Mutations in a nanobody against an Enterobacterales cytoplasmic protein

The target is a cytoplasmic protein from Enterobacterales: MELNLNTWLVGLSVDVGGTEMMVYYLVSASDLAQAEAGVLEMGRTWWPSLQREDDRHRWEYAAGVVWFNSIVLLDDVENSILRGLKFLDAWTVTGAPDAPVLRDEWGNDWRDITR

The starting nanobody, numbered sequentially rather than by an antibody scheme, is: EVQLVESGGGLVQPGGSLRLSCAASGRIADLPIVAWYRQAPGKGRELVAGIFSFGTLFYADSVKGRFTISRDNAKNTLYLQMNSLRPEDTAVYYCVAGTRLNPPVDPSDEEAYKYWGQGTLVTVSS

A model of the two together, with the target as the first chain:
Amino acid sequence: MELNLNTWLVGLSVDVGGTEMMVYYLVSASDLAQAEAGVLEMGRTWWPSLQREDDRHRWEYAAGVVWFNSIVLLDDVENSILRGLKFLDAWTVTGAPDAPVLRDEWGNDWRDITR
Amino acid sequence: EVQLVESGGGLVQPGGSLRLSCAASGRIADLPIVAWYRQAPGKGRELVAGIFSFGTLFYADSVKGRFTISRDNAKNTLYLQMNSLRPEDTAVYYCVAGTRLNPPVDPSDEEAYKYWGQGTLVTVSS
């Protein structure tokens, strides 16, 4: 299979103690479904001990709430510009839809990152 | 840039079936919003069916249970299977797509769809 990746800009909302913020990631994958599997993995593993998930991709934890906000397919120019700014973390999604693997540019696994 | 080309329209009797196809020049598997719109003579455009992020499906109440939207990523094609057709389904059908899904998105808002096909005519008549 030829590896042909596209990149999406993914926005997640995070609320801790009534303070809400947006967090953005560059997510690269072979198609939207794989990118979405990565987004679900991000939400389900944002902090330890997920308490509840609903069908609108909202993840509740003791520490706060995370939810899916946006996803935008980037063209080559947009991708190049955003990567060049070097303040957005970039994650590549591989693996099966029910067991996605997310790795950043330095080889770190998403599940190993403390938040 | 995505170009969308519809096919499969035609004349059909009430109760009949048609399958519309939409060929895309870009990868349809990468688009967070793909849908079918229709415009009957003398009326505005209306959303018929859509596939949105995370596989969420939408159907207009007037077609629910009769129409099925699907996507074949290997063929890079969006489909609309139309069964039990009625004279009121007569319209030009448009394949549409968008690159951005931001809440609050109203899927019936035409401005959500950046790319539009030229349309294929479906006529349901005795």
């Amino acid at each position: 299979m030829e590896l042909n990746l596209n990149t999406w800009l993914v926005g997640l909302s995070v609320d801790v103690g009534g303070t809400e913020m947006m967090v953005y990631y560059l997510v690269s994958a072979s198609d939207l479904a794989q990118a979405e599997a990565g987004v679900l993995e991000m939400g389900r593993t944002w902090w330890p001990s997920l308490q509840r998930e609903d069908d609108r991709h909202r993840w509740e934890y003791a520490a706060g709430v995370v939810w899916f906000n946006s996803i935008v397919l980037l063209d080559d120019v947009e991708n190049s510009i955003l990567r060049g700014l070097k303040f957005l973390d970039a994650w590549t999604v591989t693996g099966a839809p029910d067991a996605p693997v997310l790795r950043d540019e330095w080889g770190n696994d998403w599940r190993d990152i403390t938040r | 840039e995505v170009q969308l080309v519809e096919s499969g329209g035609g004349l059909v009797q009430p109760g009949g079936s048609l399958r519309l196809s939409c060929a895309a020049s870009g990868r349809i598997a990468d688009l967070p919003i793909v849908a079918w719109y229709r415009q009957a003579p003398g009326k505005g455009r209306e959303l018929v069916a859509g596939i949105f992020s995370f596989g969420t499906l939408f159907y207009a109440d007037s077609v629910k249970g009769r129409f099925t939207i699907s996507r074949d990523n290997a063929k890079n094609t969006l489909y609309l299977q139309m069964n039990s057709l009625r004279p009121e389904d007569t319209a030009v059908y448009y394949c549409v797509a968008g690159t951005r899904l931001n809440p609050p998105v109203d899927p019936s808002d035409e401005e959500a769809y950046k790319y539009w096909g030229q349309g294929t005519l479906v006529t349901v008549s005795s």

Every structure and every shift in binding here is a computational prediction, untested by experiment.

1. We begin by mutating the nanobody's Thr56 to Arg in CDR2 and Gly98 to Asp in CDR3. The pair is predicted to be beneficial, and this becomes the working design. Thr56 has no stable contact, whereas the longer arginine hydrogen-bonds to target His57 and the backbone of target Asp55, and lies against the target's own Arg56. Position 98 makes no lasting contact in either form, though neighboring Thr99 now rests on target Leu73. Arginine's reach is a plausible explanation, but the mutations are not tested separately.

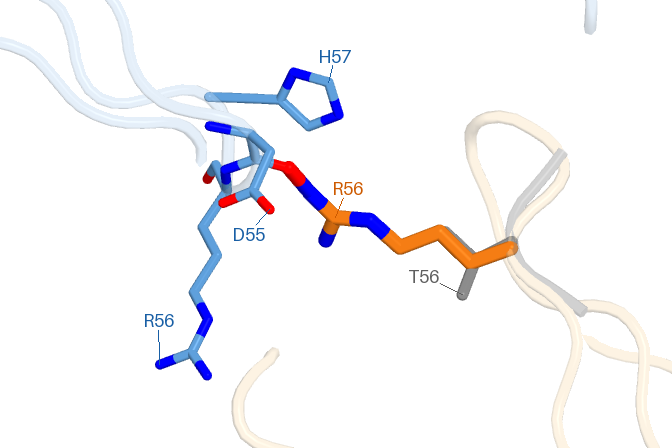
Thr56 to Arg, with the old side chain in gray, the new one in orange, and target Asp55, Arg56 and His57 in blue. These views use one predicted model apiece and draw its polar contacts as dashes; the description keeps to bonds found in a majority of the models.

2. Next, Leu101 goes to Phe in CDR3. Predicted affinity is higher, so the mutation joins the working design. Both residues pair their backbone with that of target Ile71 and lean on its side chain, but phenylalanine also reaches target Phe68. The larger, aromatic side chain probably covers this hydrophobic patch more fully.

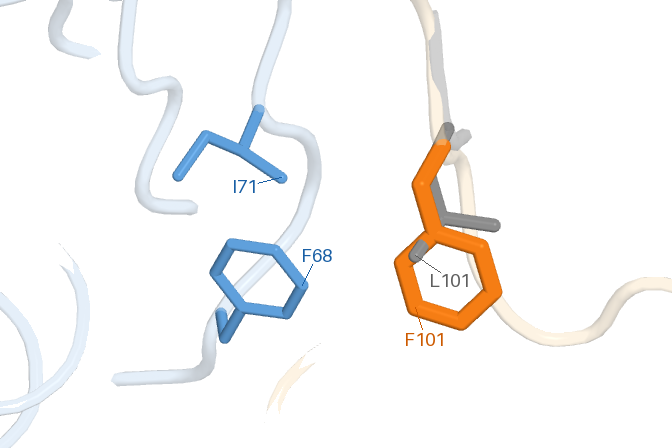
Leu101 to Phe beside target Phe68 and Ile71.

3. This design changes Arg27 to Thr in CDR1 and Thr99 to Ile in CDR3. It is predicted to be strongly deleterious and is set aside. Arg27 hydrogen-bonds to the backbone of target Ser30, and the short threonine finds no partner. Ile99 keeps both the backbone bond and the packing that Thr99 has with target Leu73. The visible loss is therefore at position 27, although isoleucine may carry a cost of its own.

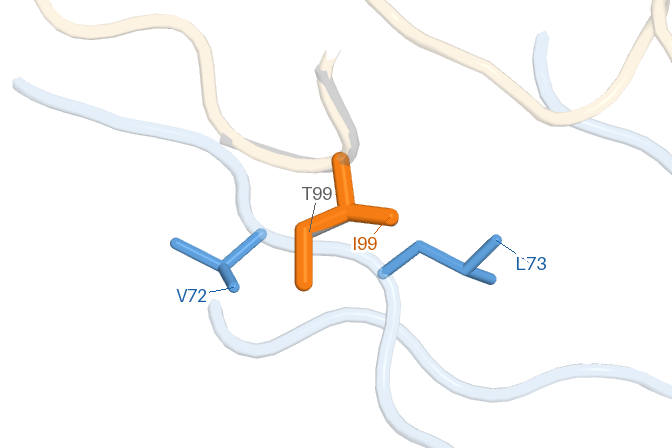
Thr99 to Ile beside target Val72 and Leu73.

4. Now we take Leu31 to Asn in CDR1, with Pro103 to Leu and Val105 to Ala in CDR3. Predicted affinity is much lower, and the working design stands. Pro103 sits against target Phe68, while the leucine here only grazes target Asn69. Position 31 brushes target Leu32 and Leu73 before and after, and position 105 has no stable contact. Beyond the lost packing, trading two hydrophobic side chains for a polar and a smaller one may leave the loops less well supported.

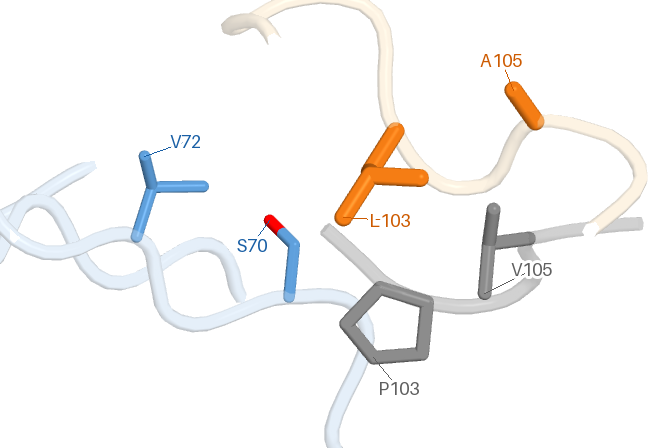
Pro103 to Leu and Val105 to Ala near target Ser70 and Val72, with the old binder superposed on the new pose.

5. Here Ser53 goes to Lys in CDR2 and Asn102 to Phe in CDR3. The prediction is strongly deleterious, and neither is kept. In the working design, Ser53 hydrogen-bonds to Glu36 on a target helix and Asn102 rests against target Ser70. The mutant cannot be placed reliably, so its contacts are unknown. Lysine might seem a natural partner for glutamate, but both replacements are bulky and may simply not fit.

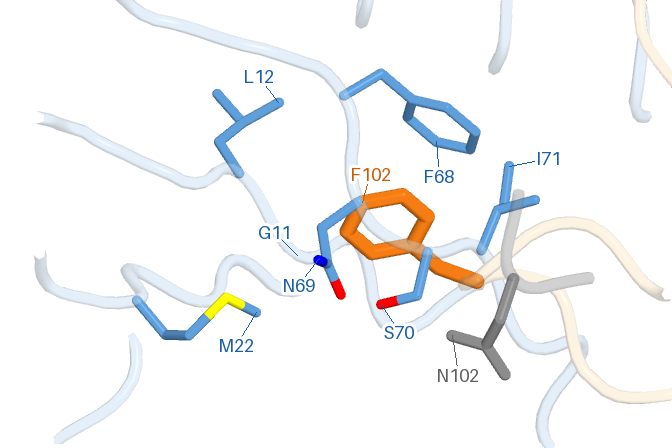
Asn102 to Phe, overlaid on the earlier design's pose, among target residues including Phe68, Asn69, Ser70 and Ile71.

6. This design combines Ala29 to Ser in CDR1, Arg56 to Ser in CDR2 and Asp109 to Pro in CDR3. Predicted affinity is lower, so we leave it behind. The backbone bond from Ala29 to target Leu32 gives way to glancing contact with Asp31 and Leu32. Ser56 loses arginine's contacts with target Asp55 and Arg56, though it also removes a close approach of two positive charges. Position 109 engages the target in neither form. Either lost hydrogen bond could contribute.

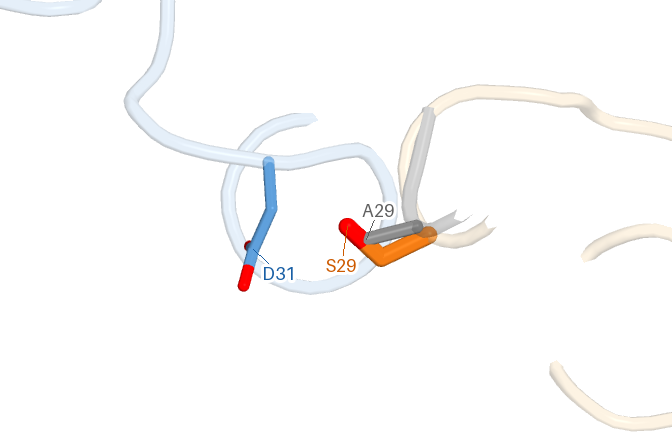
Ala29 to Ser beside target Asp31.

7. We return to CDR2 with Ser53 to Phe alone. This is predicted to be strongly deleterious and is dropped. The ring touches target Leu32, Glu36, Phe68 and Ile71, but serine's hydrogen bond to Glu36 is gone. Meanwhile, the binder's Phe101 loses its packing against target Ile71, and the binder's Pro32 gains contact there. Added hydrophobic contact apparently does not repay the loss of a polar partner and the disturbance to nearby packing.

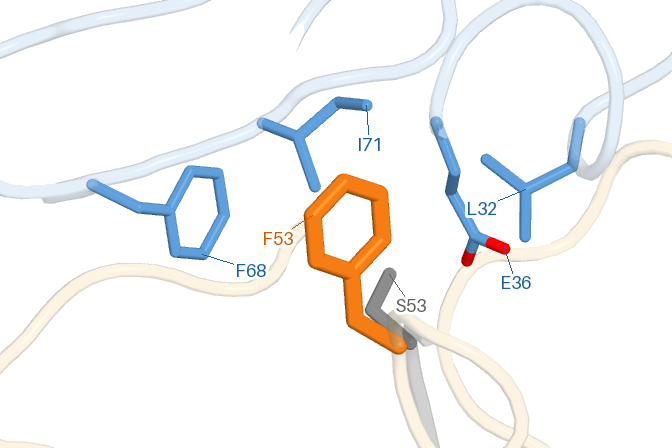
Ser53 to Phe among target Leu32, Glu36, Phe68 and Ile71.

8. The next mutations are Pro32 to Leu in CDR1 and Arg100 to Tyr in CDR3. Predicted affinity falls sharply, and we keep neither. Beforehand, the binder's Pro32 lightly touches target Leu32, Ile71 and Leu73, and Arg100 lies against target Val72. Afterward there is no trustworthy model of the complex. Proline's rigidity may help shape CDR1, but its role cannot be separated from that of Arg100.

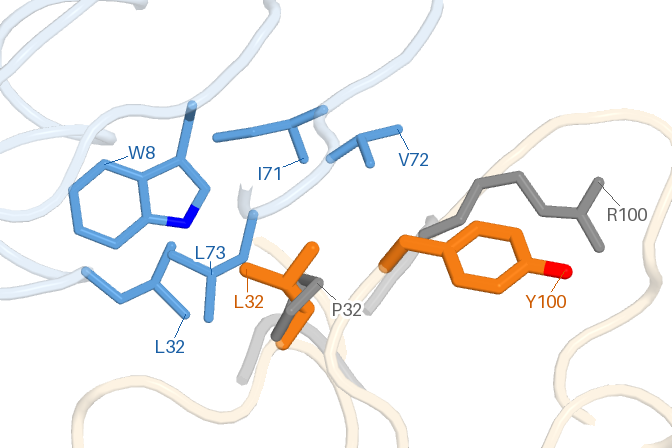
Pro32 to Leu and Arg100 to Tyr with target Trp8, Leu32, Ile71, Val72 and Leu73.

9. Now each loop takes a mutation: Arg27 to Lys, Arg56 to Gly and Thr99 to Arg. Together they are predicted to be strongly deleterious, and the working design stays. The nanobody adopts a different pose, and these positions lose their hydrogen bonds to the backbones of target Ser30, Asp55 and Leu73, respectively. Gly56 merely skims target Val16 and Thr19. Because the whole binder moves, no lost contact can be blamed securely on its own mutation.

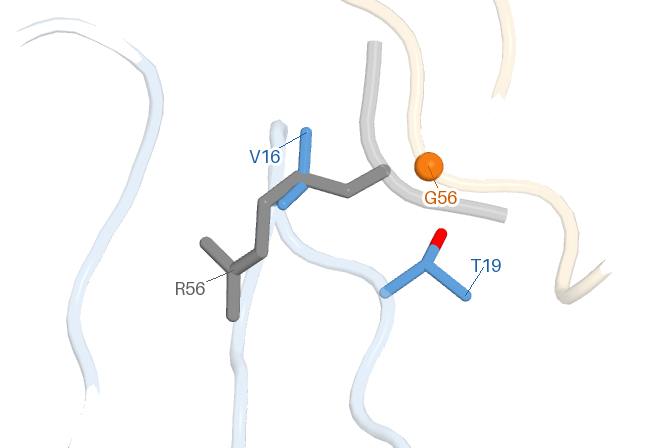
Arg56 to Gly near target Val16 and Thr19, with the old binder superposed on the new pose.

10. Consider Ala29 to Ser in CDR1, with Asp109 to Ser and Ala112 to Arg in CDR3. The design has much lower predicted affinity and is discarded. This time Ser29 preserves the backbone bond to target Leu32, and positions 109 and 112 have no stable contact before or after. The contacts do not explain this result.

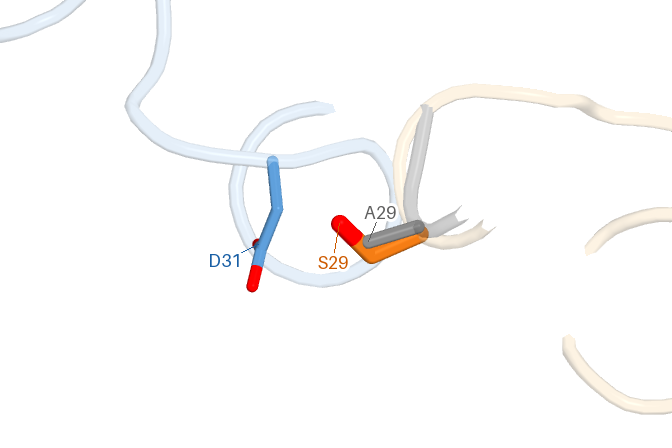
Ala29 to Ser, shown with target Asp31.

11. This design changes only Phe54 to Asp in CDR2. The mutation is predicted to be strongly deleterious and is not kept. Phe54 nestles among target Glu36, Val39 and Leu40 on the helix and His57 and Phe68 on the strands, with a backbone hydrogen bond to Glu36. With aspartate, no dependable pose emerges. A small, charged group is probably a poor substitute in this largely hydrophobic pocket, especially beside a glutamate.

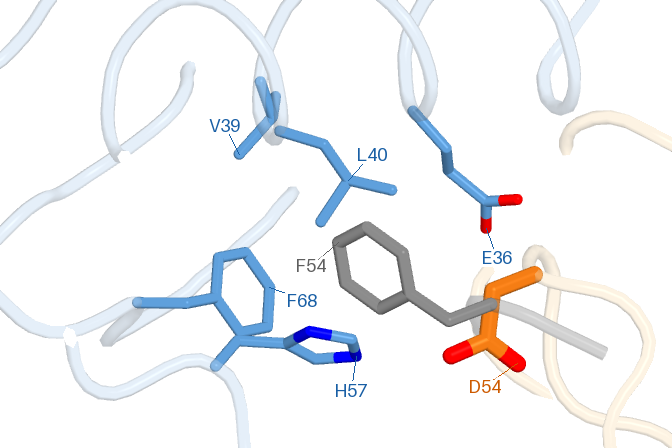
Phe54 to Asp, overlaid on the earlier design's pose, with target Glu36, Val39, Leu40, His57 and Phe68.

12. We now pair Arg56 to Ser in CDR2 with Pro103 to Leu in CDR3. The combination is predicted to be roughly neutral, leaving the working design unchanged. Ser56 again gives up the contacts with target Asp55 and Arg56. Leu103 keeps proline's contact with target Phe68 and adds both packing and a backbone bond with target Asn69. Unlike proline, leucine has a backbone NH to donate. A gain here may offset a loss at position 56, or both effects may be small.

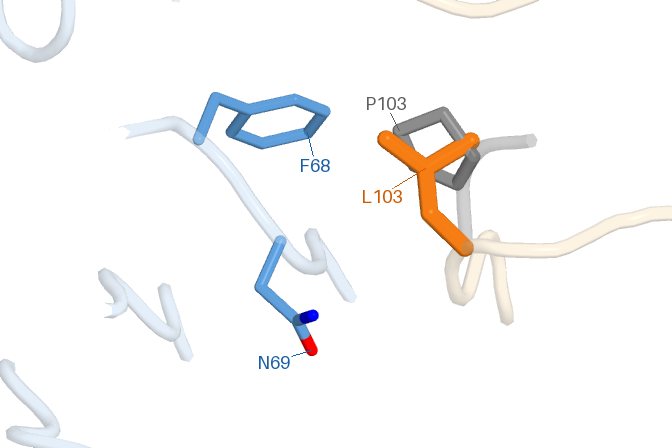
Pro103 to Leu beside target Phe68 and Asn69.

13. Next come Ala29 to Ile in CDR1 and Thr99 to Trp in CDR3. Predicted affinity is far lower, so both are dropped. Ile29 loses the backbone bond to target Leu32 and only brushes that residue and Asp31. Trp99 keeps its backbone bond to target Leu73 but packs against Val72 instead, and the binder's Phe101 no longer packs against target Ile71. Extra bulk at either position may disturb the close fit of the loops.

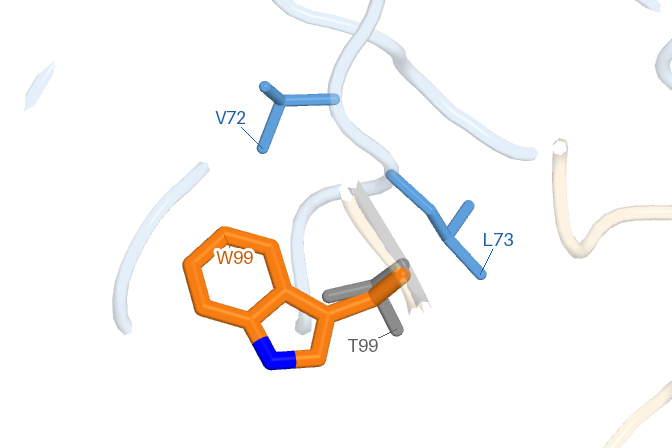
Thr99 to Trp beside target Val72 and Leu73.

14. Here the single mutation is Asp30 to Trp in CDR1. It is predicted to be strongly deleterious, and aspartate stays. Asp30 hydrogen-bonds to target Asn6, makes a backbone hydrogen bond with Trp8, and fits against both residues and Leu73. The mutant has no reliable placement. Tryptophan is probably too large for this site, and it cannot accept hydrogen bonds as a carboxylate does.

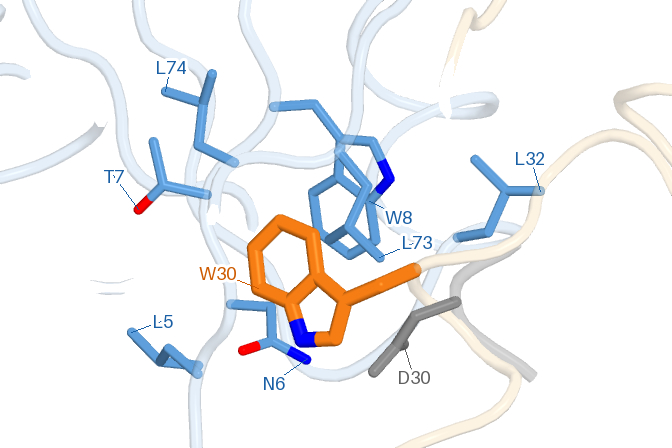
Asp30 to Trp, overlaid on the earlier design's pose, among target residues including Asn6, Trp8, Leu32 and Leu73.

15. This design takes Gly55 to Asp in CDR2 and Ala112 to Arg in CDR3. Predicted affinity is about the same, and neither is carried forward. Both positions lack stable target contacts before and after, which may be why they accept a charge. The result also suggests that Arg112 alone does not account for design 10.

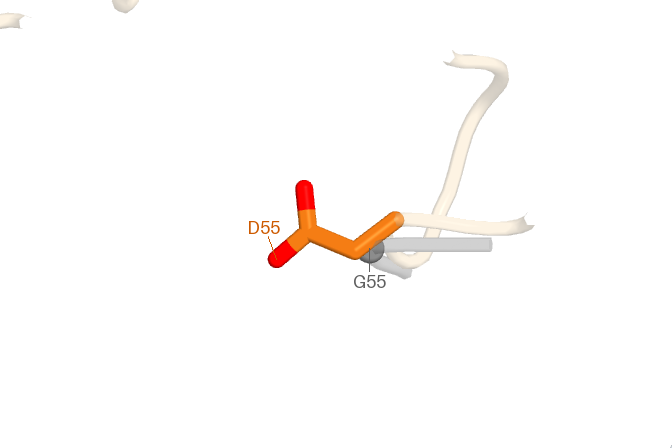
Gly55 to Asp, with no target residue near enough to be drawn.

16. Within CDR1, we change Arg27 to Tyr and Pro32 to Ile. The pair is predicted to be strongly deleterious and is set aside. The original residues supply the hydrogen bond to target Ser30 and light contact with target Leu32, Ile71 and Leu73, while the mutant's pose is too uncertain to interpret. This fits a role for arginine's reach, proline's rigidity or both, though neither position is ever mutated alone.

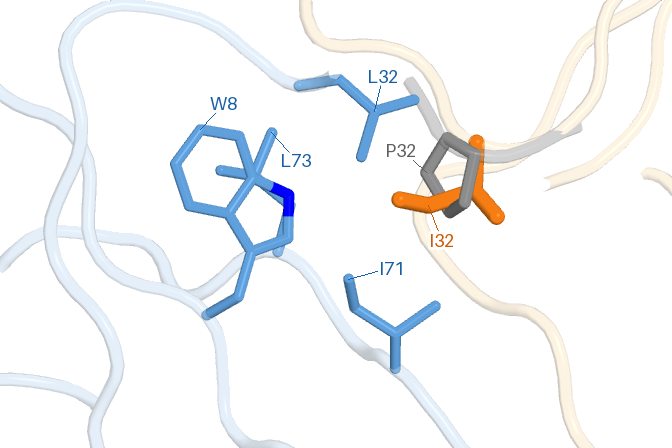
Pro32 to Ile with target Trp8, Leu32, Ile71 and Leu73.

17. Now we combine Val34 to Met in CDR1 with Pro103 to Leu and Val105 to Leu in CDR3. Predicted affinity is higher, and this becomes the working design. As in design 12, Leu103 retains contact with target Phe68 and adds packing and a backbone bond with Asn69, extending CDR3's pairing along the target strand. Positions 34 and 105 have no stable contact in either form, but could influence loop shape. The new bond is a likely contributor, yet its absence in design 4 suggests that it depends on the surrounding residues.

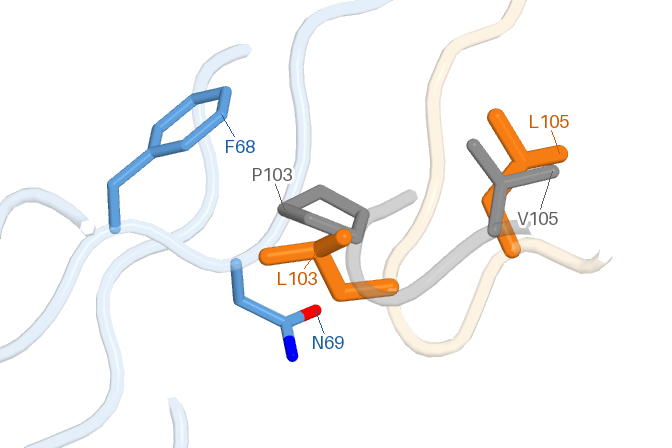
Pro103 to Leu and Val105 to Leu with target Phe68 and Asn69.

Design 17 is the best overall, with a confidently modelled interface and much higher predicted affinity than the start. It carries Val34 to Met, Thr56 to Arg, Gly98 to Asp, Leu101 to Phe, Pro103 to Leu and Val105 to Leu.

Its sequence is: EVQLVESGGGLVQPGGSLRLSCAASGRIADLPIMAWYRQAPGKGRELVAGIFSFGRLFYADSVKGRFTISRDNAKNTLYLQMNSLRPEDTAVYYCVADTRFNLPLDPSDEEAYKYWGQGTLVTVSS

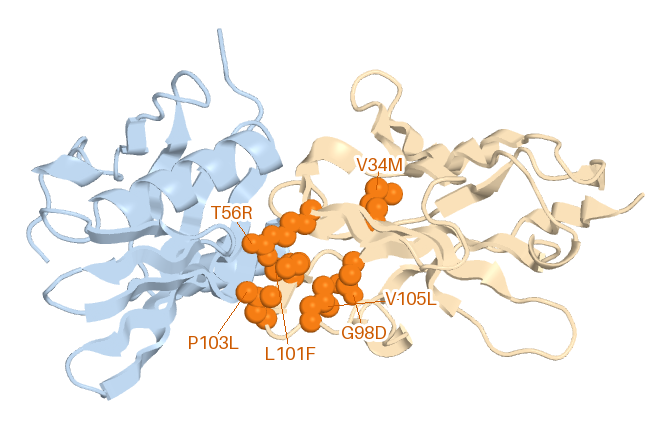
The whole final complex, with the target in pale blue, the binder in pale orange and the side chains that differ from the start as orange spheres.

So what does this target want? The predictions favor a CDR3 that runs along its strand, with binder positions 99, 101 and 103 bonded backbone to backbone with target Leu73, Ile71 and Asn69. The favored side chains are a compact threonine at 99, an aromatic ring at 101 and, in a suitable context, leucine at 103. Between them, Arg100 and Asn102 rest on target Val72 and Ser70.

In CDR2, the predictions favor phenylalanine at 54 for the pocket between helix and strands, and a small hydrogen-bonding residue at 53 for target Glu36. Arginine at 56 reaches the target's Asp55 loop but appears more negotiable. In CDR1, they favor Asp30 against target Asn6 and Trp8 and, on the weaker evidence of combined mutations, keeping the long Arg27, the small Ala29 and the rigid Pro32.

They argue against bulky rings at binder positions 30 and 53, a negative charge at 54, and combinations that break hydrogen bonds to the target's backbone without replacing them. Touching more of the target appears to help when the existing hydrogen bonds and packing survive.